Designing a nanobody against a MarR family regulator

The target is a MarR family transcriptional regulator from Actinomycetes.

Target sequence: MSKVSIAFDVLHALAVKGMAQAGPLAVSSGVSGDELNEELARITEEGLANHMAGRGLWRITPDGRAKHAQLLHEQLTDDTRQRLRPLYEQFLPLNTTFKETCTRWQIRGGAANDHTDTAYDQGLIGELGEIHAAAAGLIGRLAQVAARFGRYADRLADALTRVRGGEVKAFTGVLNESYHDIWMELHKDLLLSLDIDRATEEARQN

Starting nanobody, numbered sequentially along the chain: QVQLQESGGGLVQPGGSLRLSCAASGTIVSLGLMGWYRQAPGKERELVASILGRRIIRYAESVEGRFTISRDNVKNTLYLQMNSLKPEDTAMYYCRDSLGNSWGQGTQVTVSS

This is the structural model for those sequences.
């Protein structure tokens, strides 16, 4: 892996997450060990990230977001963005379907789902499996356009395995490398890659 | 290449029924996020119903309880059964494979006295 590839991958993972510990950054960037630690130290020294050592967290700075946008624009040609755009349009209806399934995992009959009704939960896990099959196909097409998208496929598959194994938080748990966490990162990555404002895009989807 | 052909539209009185069909080629209906959309004159195209896999079916609030989406995997065909039709259901109806970003040409449904 080149130093240029490592530098982009680490900063990109941080830009997508906004703030993260080294472990989650290793998973999302595909960079680990000494290479990751060296790069985190470098971007902190350059003012692209703030290290909150007491919490083991790195947070991207405004300068870090500007540098990331520059590098991402250089990495993605206009042709690549044109090829990504129709795939993003395919993602939007699937995203709507996924969010509604997530809502029913969290809320049942107007109240929080306590996950005691096994038949109800198994039905939603079945729905997640069907969403996953569609998502895996779409991610495969995304990876043919920009290879870094391929990492989402394995991460989503691992989360689905955890859900099927009975780990309730693996479906929608915040900061749990849950299916929902990884899905939101994929969505953010697409928005960043296409230079789409999130607030404007969310308004358009309503 | 994907082709979607709708049929079954027409003129019907309020309270009547129609069944729309969408024959698909170049895509497998059972593997797609398939849907029916409609567009009335002067209005935006809107989702009517969608189906993904065996378990995930969604309806617009305005049609829930009156319309039923289904598919025949052997014939590779998507259906929309429309019952208790109202003048507000008048629109051009389109079949869509959302994951393939493909649309049919549309079939007109007109509900009028």
């Amino acid at each position: 892996m080149s130093k240029v590839s490592i530098a982009f991958d680490v900063l990109h993972a941080l830009a997508v997450k906004g703030m993260a510990q080294a472990g989650p950054l290793a998973v999302s960037s595909g960079v680990s060990g000494d290479e990751l630690n060296e790069e985190l130290a470098r971007i902190t020294e350059e003012g692209l990230a703030n290290h909150m050592a007491g919490r083991g967290l790195w947070r991207i700075t405004p300068d870090g977001r500007a540098k990331h946008a520059q590098l991402l624009h250089e990495q993605l040609t206009d042709d690549t963005r044109q090829r990504l755009r129709p795939l993003y349009e395919q993602f939007l209806p699937l995203n709507t379907t996924f969010k509604e399934t997530c809502t029913r995992w969290q809320i049942r009959g107007g109240a929080a789902n306590d996950h005691t009704d096994t038949a109800y939960d198994q039905g939603l896990i079945g729905e997640l499996g069907e969403i996953h099959a569609a998502a895996a196909g779409l991610i495969g097409r995304l990876a043919q356009v920009a290879a870094r998208f391929g990492r989402y496929a394995d991460r989503l598959a691992d989360a689905l395995t955890r859900v099927r194994g009975g780990e309730v938080k693996a479906f929608t748990g915040v900061l749990n490398e849950s299916y929902h966490d990884i899905w939101m990162e994929l969505h953010k990555d697409l928005l960043l890659s296409l230079d789409i404002d999130r607030a404007t895009e969310e308004a358009r989807q309503n | 290449q994907v082709q979607l052909q709708e049929s079954g539209g027409g003129l019907v009185q309020p309270g009547g029924s129609l069944r729309l069909s969408c024959a698909a080629s170049g895509t497998i209906v059972s593997l797609g996020l398939m849907g029916w959309y409609r567009q009335a004159p002067g209005k935006e195209r809107e989702l009517v119903a969608s189906i993904l896999g065996r378990r995930i079916i969604r309806y617009a609030e305005s049609v829930e309880g009156r319309f039923t989406i289904s598919r025949d995997n052997v014939k590779n065909t998507l259906y929309l059964q429309m019952n208790s039709l109202k003048p507000e259901d008048t629109a051009m109806y389109y079949c869509r494979d959302s994951l393939g970003n493909s649309w049919g040409q549309g079939t007109q449904v007109t509900v009028s006295s």

All structures and binding changes described here are computed predictions, not measurements.

1. Is I28D likely to hurt the interaction with the target? No, it is predicted to help, and this variant becomes the reference. Position 28 lies in the nanobody's CDR1, where neither isoleucine nor aspartate makes steady contact with the target, so the contacts do not explain the gain.

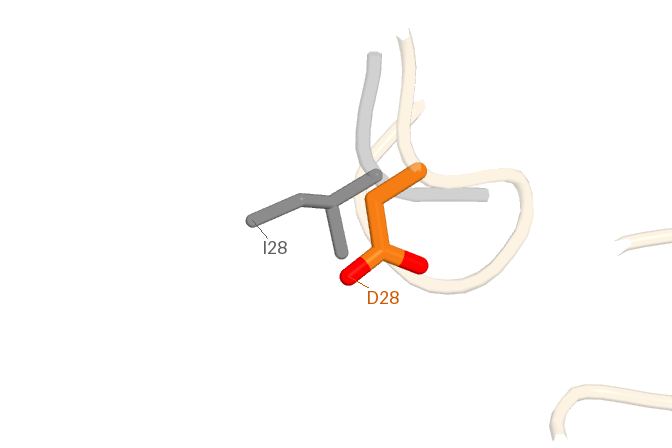
Close-up of I28D, with the old side chain gray and the new one orange; target residues, blue in other close-ups, are too distant to appear. These views use one predicted model apiece and draw its polar contacts as dashes; the discussion ignores those that don't recur across predictions.

2. Before ordering I56R/S98E, should we expect binding to suffer? No, the pair is predicted to be essentially neutral, so the reference stays. In CDR2, I56 rests against target T97, E127 and I131; arginine gives up I131 but forms a salt bridge with target E100. In CDR3, S98 lies against target P93, which glutamate only grazes. Other contacts shift too, with binder R58 approaching the similarly charged target R104. Gains and losses may cancel, though neither substitution is tested alone.

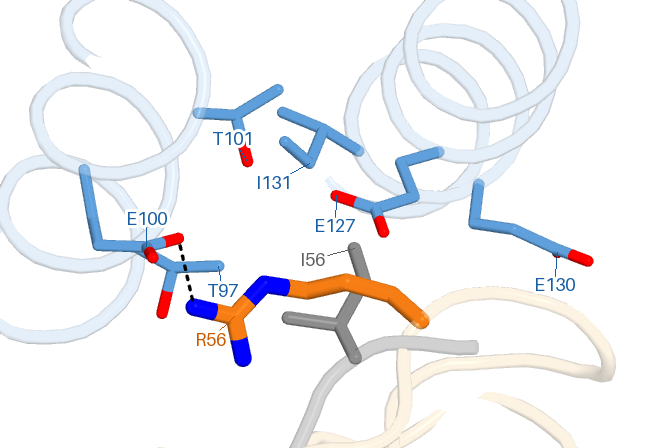
Close-up of I56R with target T97, E100, E127 and I131.

3. In the model, does R55D tighten or loosen the complex? It loosens it greatly and is discarded. R55, in CDR2, lies along target G126, E127 and E130, with a backbone hydrogen bond to E130. With aspartate, the model finds no reliable binding arrangement. A short, negative side chain plausibly both loses that packing and repels the glutamates.

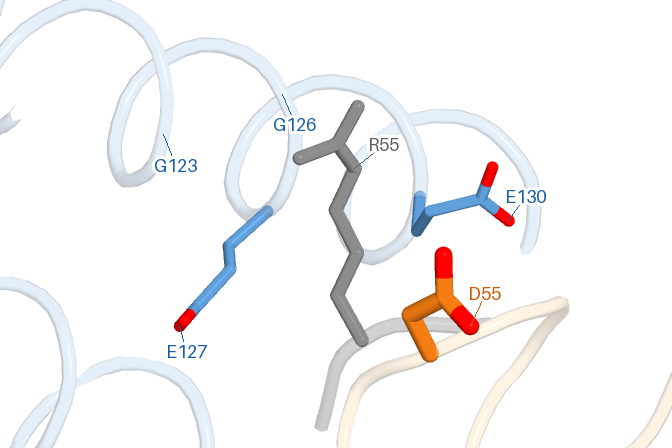
Close-up of R55D with target G126, E127 and E130.

4. Does L52F/R58Y improve predicted binding, or is it a liability? It is a severe liability, and the reference stands. In CDR2, L52 makes a hydrophobic contact with target I131, while R58 touches target T97 and forms a salt bridge with E100. The variant cannot be placed with confidence. Phenylalanine may crowd the leucine's site, and tyrosine cannot supply the positive charge, but their effects cannot be separated.

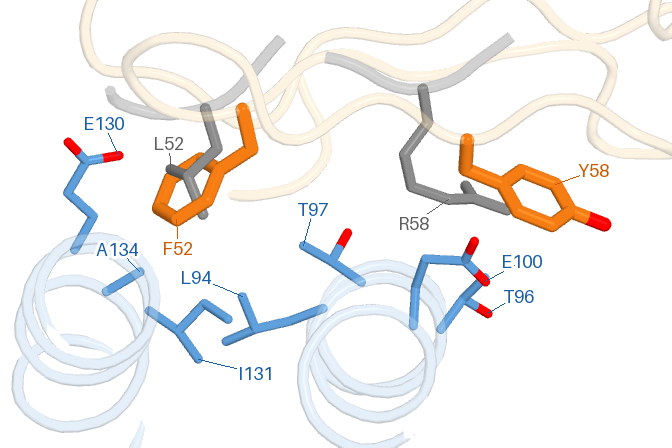
Close-up of L52F/R58Y with target T97, E100 and I131.

5. How does L52Q/R55K stack up against the reference on predicted binding? It falls far behind and is dropped. Its position on the target is uncertain. Glutamine puts a polar group where leucine met target I131, and lysine keeps the charge of R55 but lacks the broad, flat tip arginine can offer the acidic patch. Either change, or both, could be responsible.

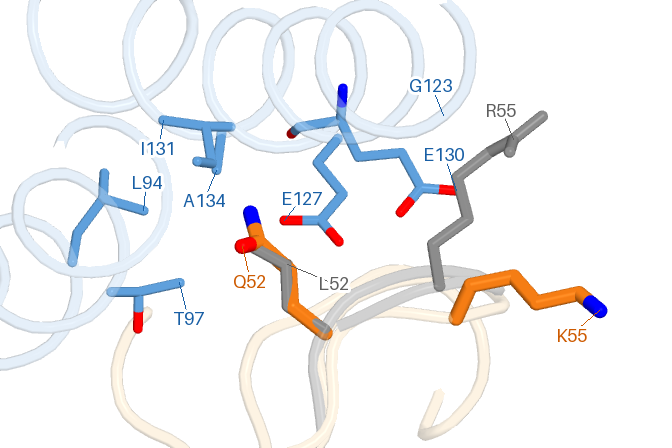
Close-up of L52Q/R55K, laid onto the earlier design's pose, with target E127, E130 and I131.

6. Would S98Y be likely to harm the interaction? Yes, it is predicted to, so serine stays. The small serine sits against target P93, whereas the tyrosine variant has no dependable placement. Aromatic rings often stack well on proline, but this one may be too bulky or rigid for the space.

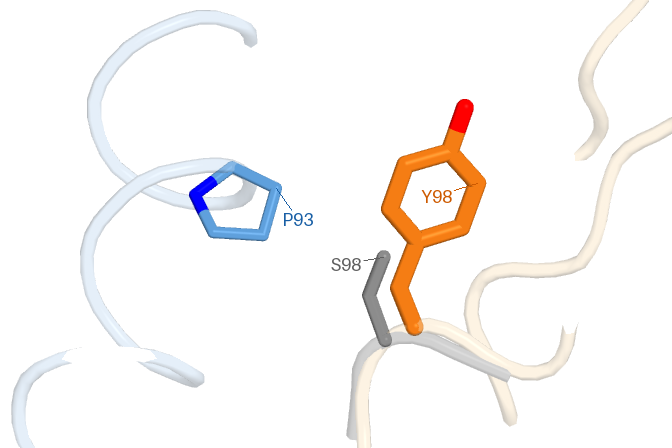
Close-up of S98Y with target P93.

7. If G53R goes on the order sheet, does predicted binding pay a price? Yes, it suffers, and the substitution is not kept. G53, in CDR2, only brushes target E130. Arginine reaches target E130 and A133 and forms a salt bridge with E130, while binder L99 gains a backbone hydrogen bond to target Q90. However, binder R55 loses its backbone bond to E130. The loop may need glycine's small size or flexibility more than it needs another charge pair.

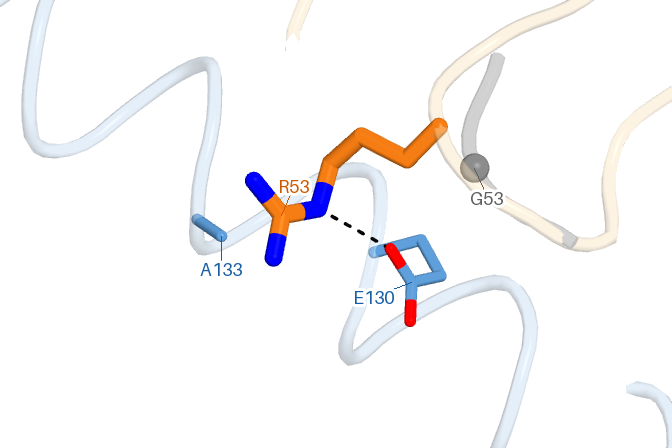
Close-up of G53R with target E130 and A133.

8. Does R58Q make the modelled complex tighter or looser? It makes it much looser, and arginine is retained. The contacts of R58 with target T97 and E100 give way to an uncertain binding arrangement. Glutamine can form hydrogen bonds but is shorter and uncharged, which suggests that the salt bridge to E100 matters.

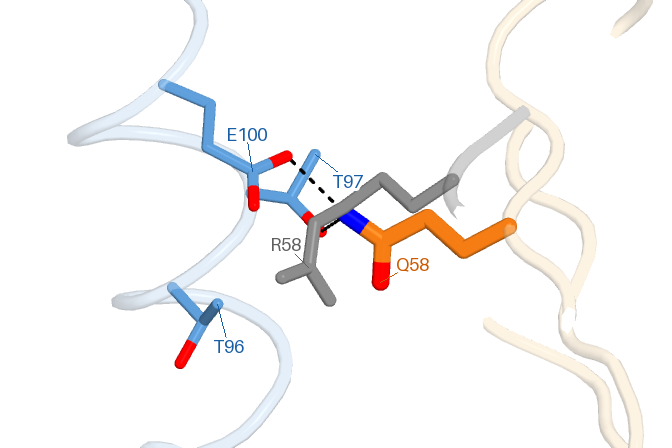
Close-up of R58Q with target T96, T97 and E100.

9. Is L99I a predicted asset or a liability? It is a major liability, so the reference holds. L99, in CDR3, makes a backbone hydrogen bond to target R141, and the isoleucine variant does not dock convincingly. The two side chains are equally large and hydrophobic, but isoleucine branches next to the backbone, which may hinder the loop shape needed here.

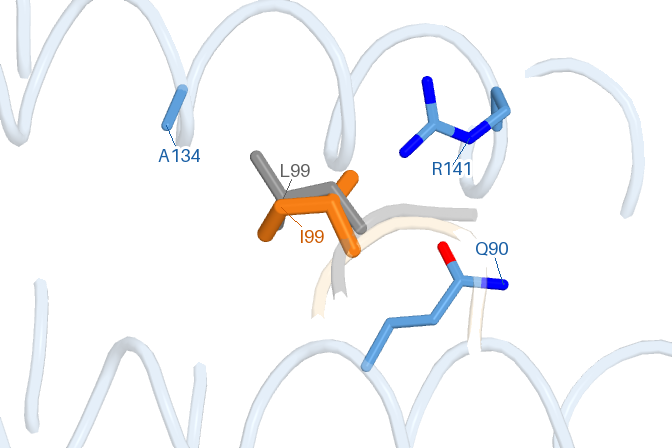
Close-up of L99I with target Q90, A134 and R141.

10. Where does G53N stand relative to the reference on predicted binding? It is far behind and is set aside. Glycine's slight touch on target E130 is replaced by no trustworthy interface. As with arginine, adding a side chain may disturb CDR2, and asparagine has no charge to offer in compensation.

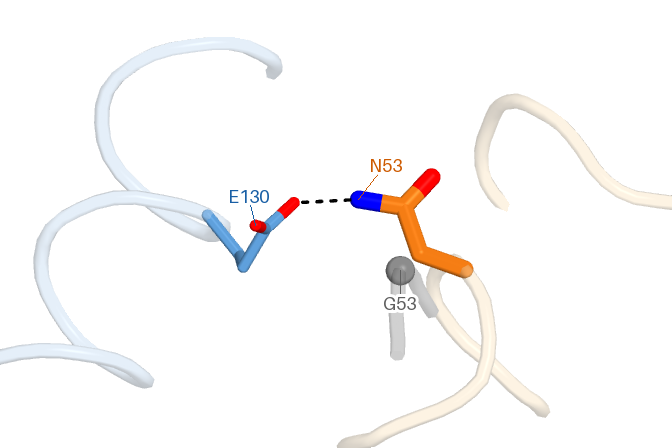
Close-up of G53N with target E130.

11. Could you say whether R58M is likely to hurt the interaction? Yes, the prediction is that it does, and the reference is unchanged. Methionine still lies against target T97 and E100 and also reaches T96, but the salt bridge is gone. It does less harm than glutamine, suggesting that packing by a long side chain supplies part of arginine's value and charge supplies more on top.

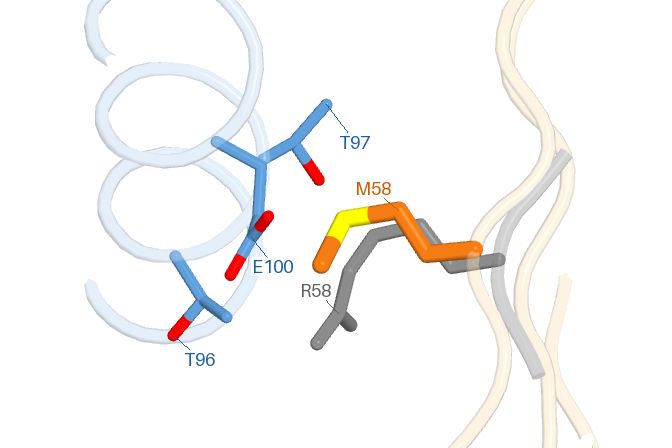
Close-up of R58M with target T96, T97 and E100.

12. Before we order L99T, is it expected to hurt binding? Yes, predicted binding drops, so leucine remains. Leucine's backbone bond to target R141 cannot be confirmed for threonine, because the variant's placement is unreliable. Threonine branches near the backbone as isoleucine does, so the same constraint may apply, though the contacts do not show why it costs less.

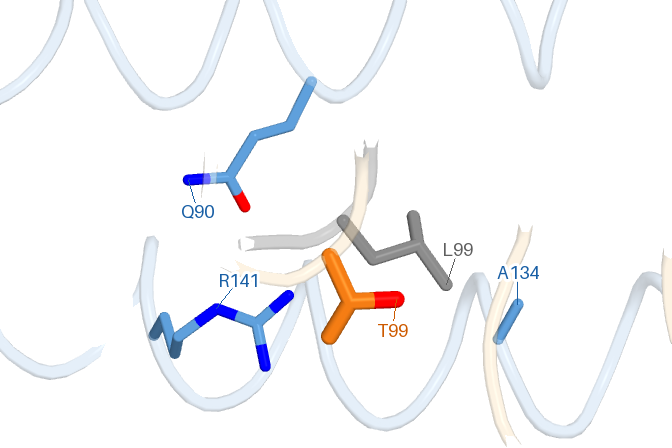
Close-up of L99T with target Q90, A134 and R141.

13. Does the computed complex tighten or loosen with I56Y/R58S? It loosens sharply, and neither substitution is carried forward. The model settles on no clear arrangement. Serine cannot reproduce the salt bridge from R58 to target E100, and earlier variants suggest that replacing this arginine could suffice to explain the loss. Whether tyrosine fits where I56 meets target T97, E127 and I131 remains open.

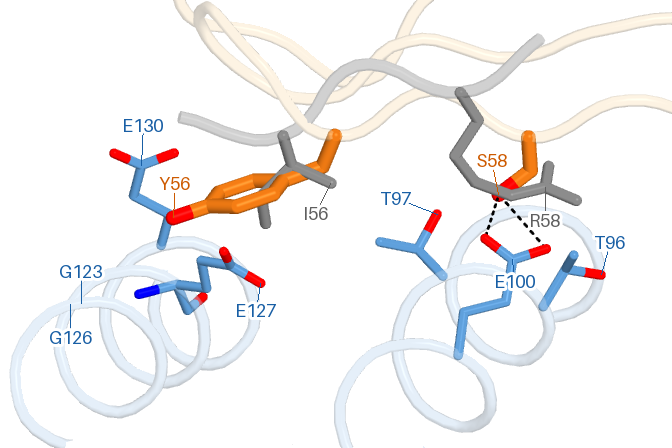
Close-up of I56Y/R58S with target T97, E100 and E127.

14. Does I56V help or hinder predicted binding? It helps, and this variant, which also carries I28D, becomes the reference. Valine keeps contact with target E127 but no longer reaches T97 or I131. Binder R55 loses its contact with E127, while binder L99 gains a backbone hydrogen bond to target Q90. The smaller side chain may let the loops settle differently, although the contacts alone do not establish this.

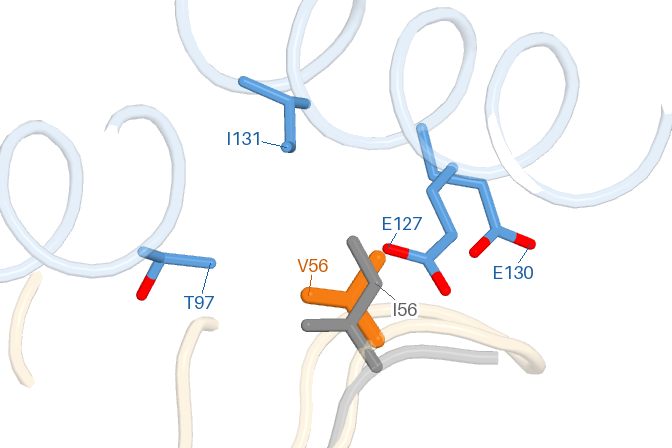
Close-up of I56V with target T97, E127 and I131.

15. How does S98M/L99F compare with the reference on predicted binding? It comes out far ahead and becomes the new reference. M98 lies against target P93, as serine did. In place of leucine's backbone bond to target Q90, F99 nestles against target Q90, L94 and A134. Binder R55 regains target E127, while binder N101 loses its contacts with target P86 and Q90. Better coverage of this largely hydrophobic patch is a plausible reason for the gain, but the credit belongs to the pair.

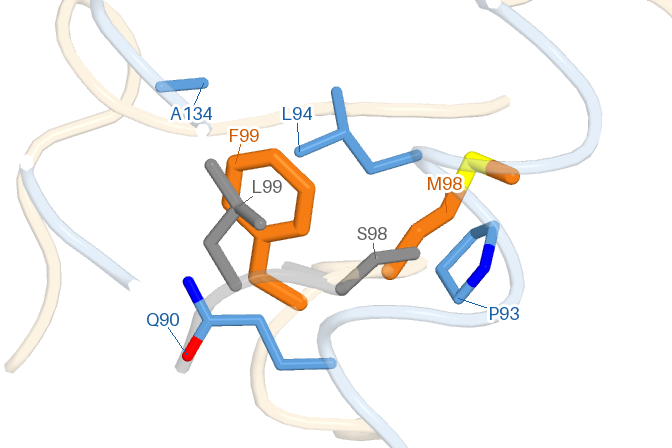
Close-up of S98M/L99F with target Q90, P93, L94 and A134.

16. Is F99Y likely to hurt the interaction with the target? Yes, it is predicted to hurt badly, so phenylalanine stays. F99 sits against target Q90, L94 and A134, whereas tyrosine only skims them. The sole difference is a hydroxyl group, which probably finds too little room, or no suitable polar partner, in this patch.

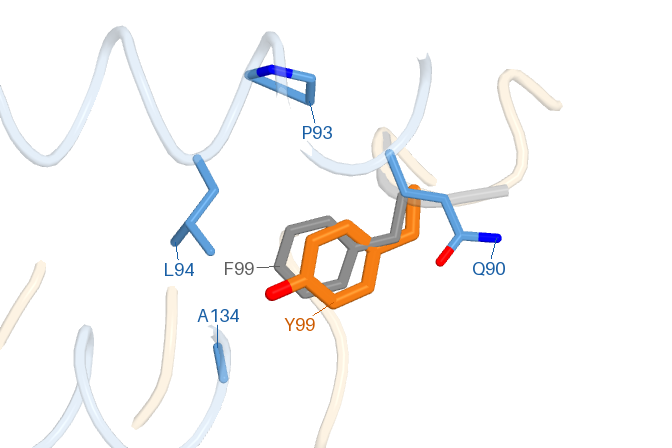
Close-up of F99Y with target Q90, P93, L94 and A134.

The best design overall is I28D/I56V/S98M/L99F, with a confidently modelled interface and far better predicted binding than the starting nanobody.

Final sequence: QVQLQESGGGLVQPGGSLRLSCAASGTDVSLGLMGWYRQAPGKERELVASILGRRVIRYAESVEGRFTISRDNVKNTLYLQMNSLKPEDTAMYYCRDMFGNSWGQGTQVTVSS

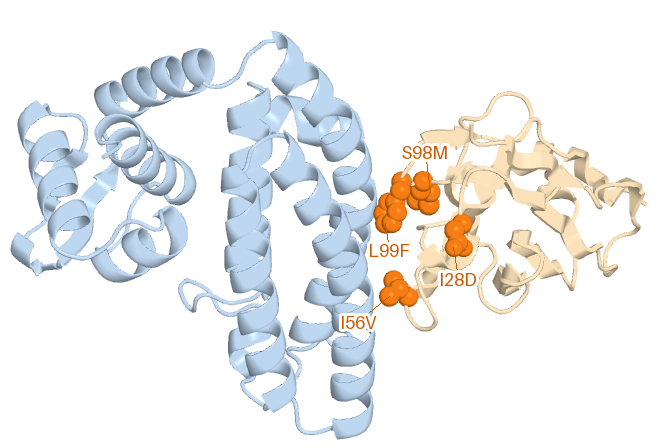
The whole final complex, with the target pale blue, the binder pale orange and the side chains that differ from the start as orange spheres.

The predictions favor a binder that meets the acidic side of this helical surface with arginines. Binder R58 forms salt bridges with target E100 and E127 and hydrogen bonds to T101 and the backbone of T97, despite lying near target R104. Binder R55 lies along target G126, E127 and E130, and the backbones of binder R54 and R55 both bond to E130. Nearby, the predictions favor glycine at binder position 53 and valine at 56.

On the hydrophobic side, they favor nonpolar side chains of suitable shape: binder L52 against target I131 and A134, L33 and M98 against target P93, and F99 against target Q90, L94 and A134. Away from the interface, aspartate is preferred to isoleucine at binder position 28, for reasons that remain unclear.

In the binder, the predictions argue against an uncharged residue at 58, aspartate at 55, added side chains at 53, tyrosine at 98 or 99, and branching next to the backbone at 99. Replacements for L52 also fare poorly, though they are tried only alongside other substitutions.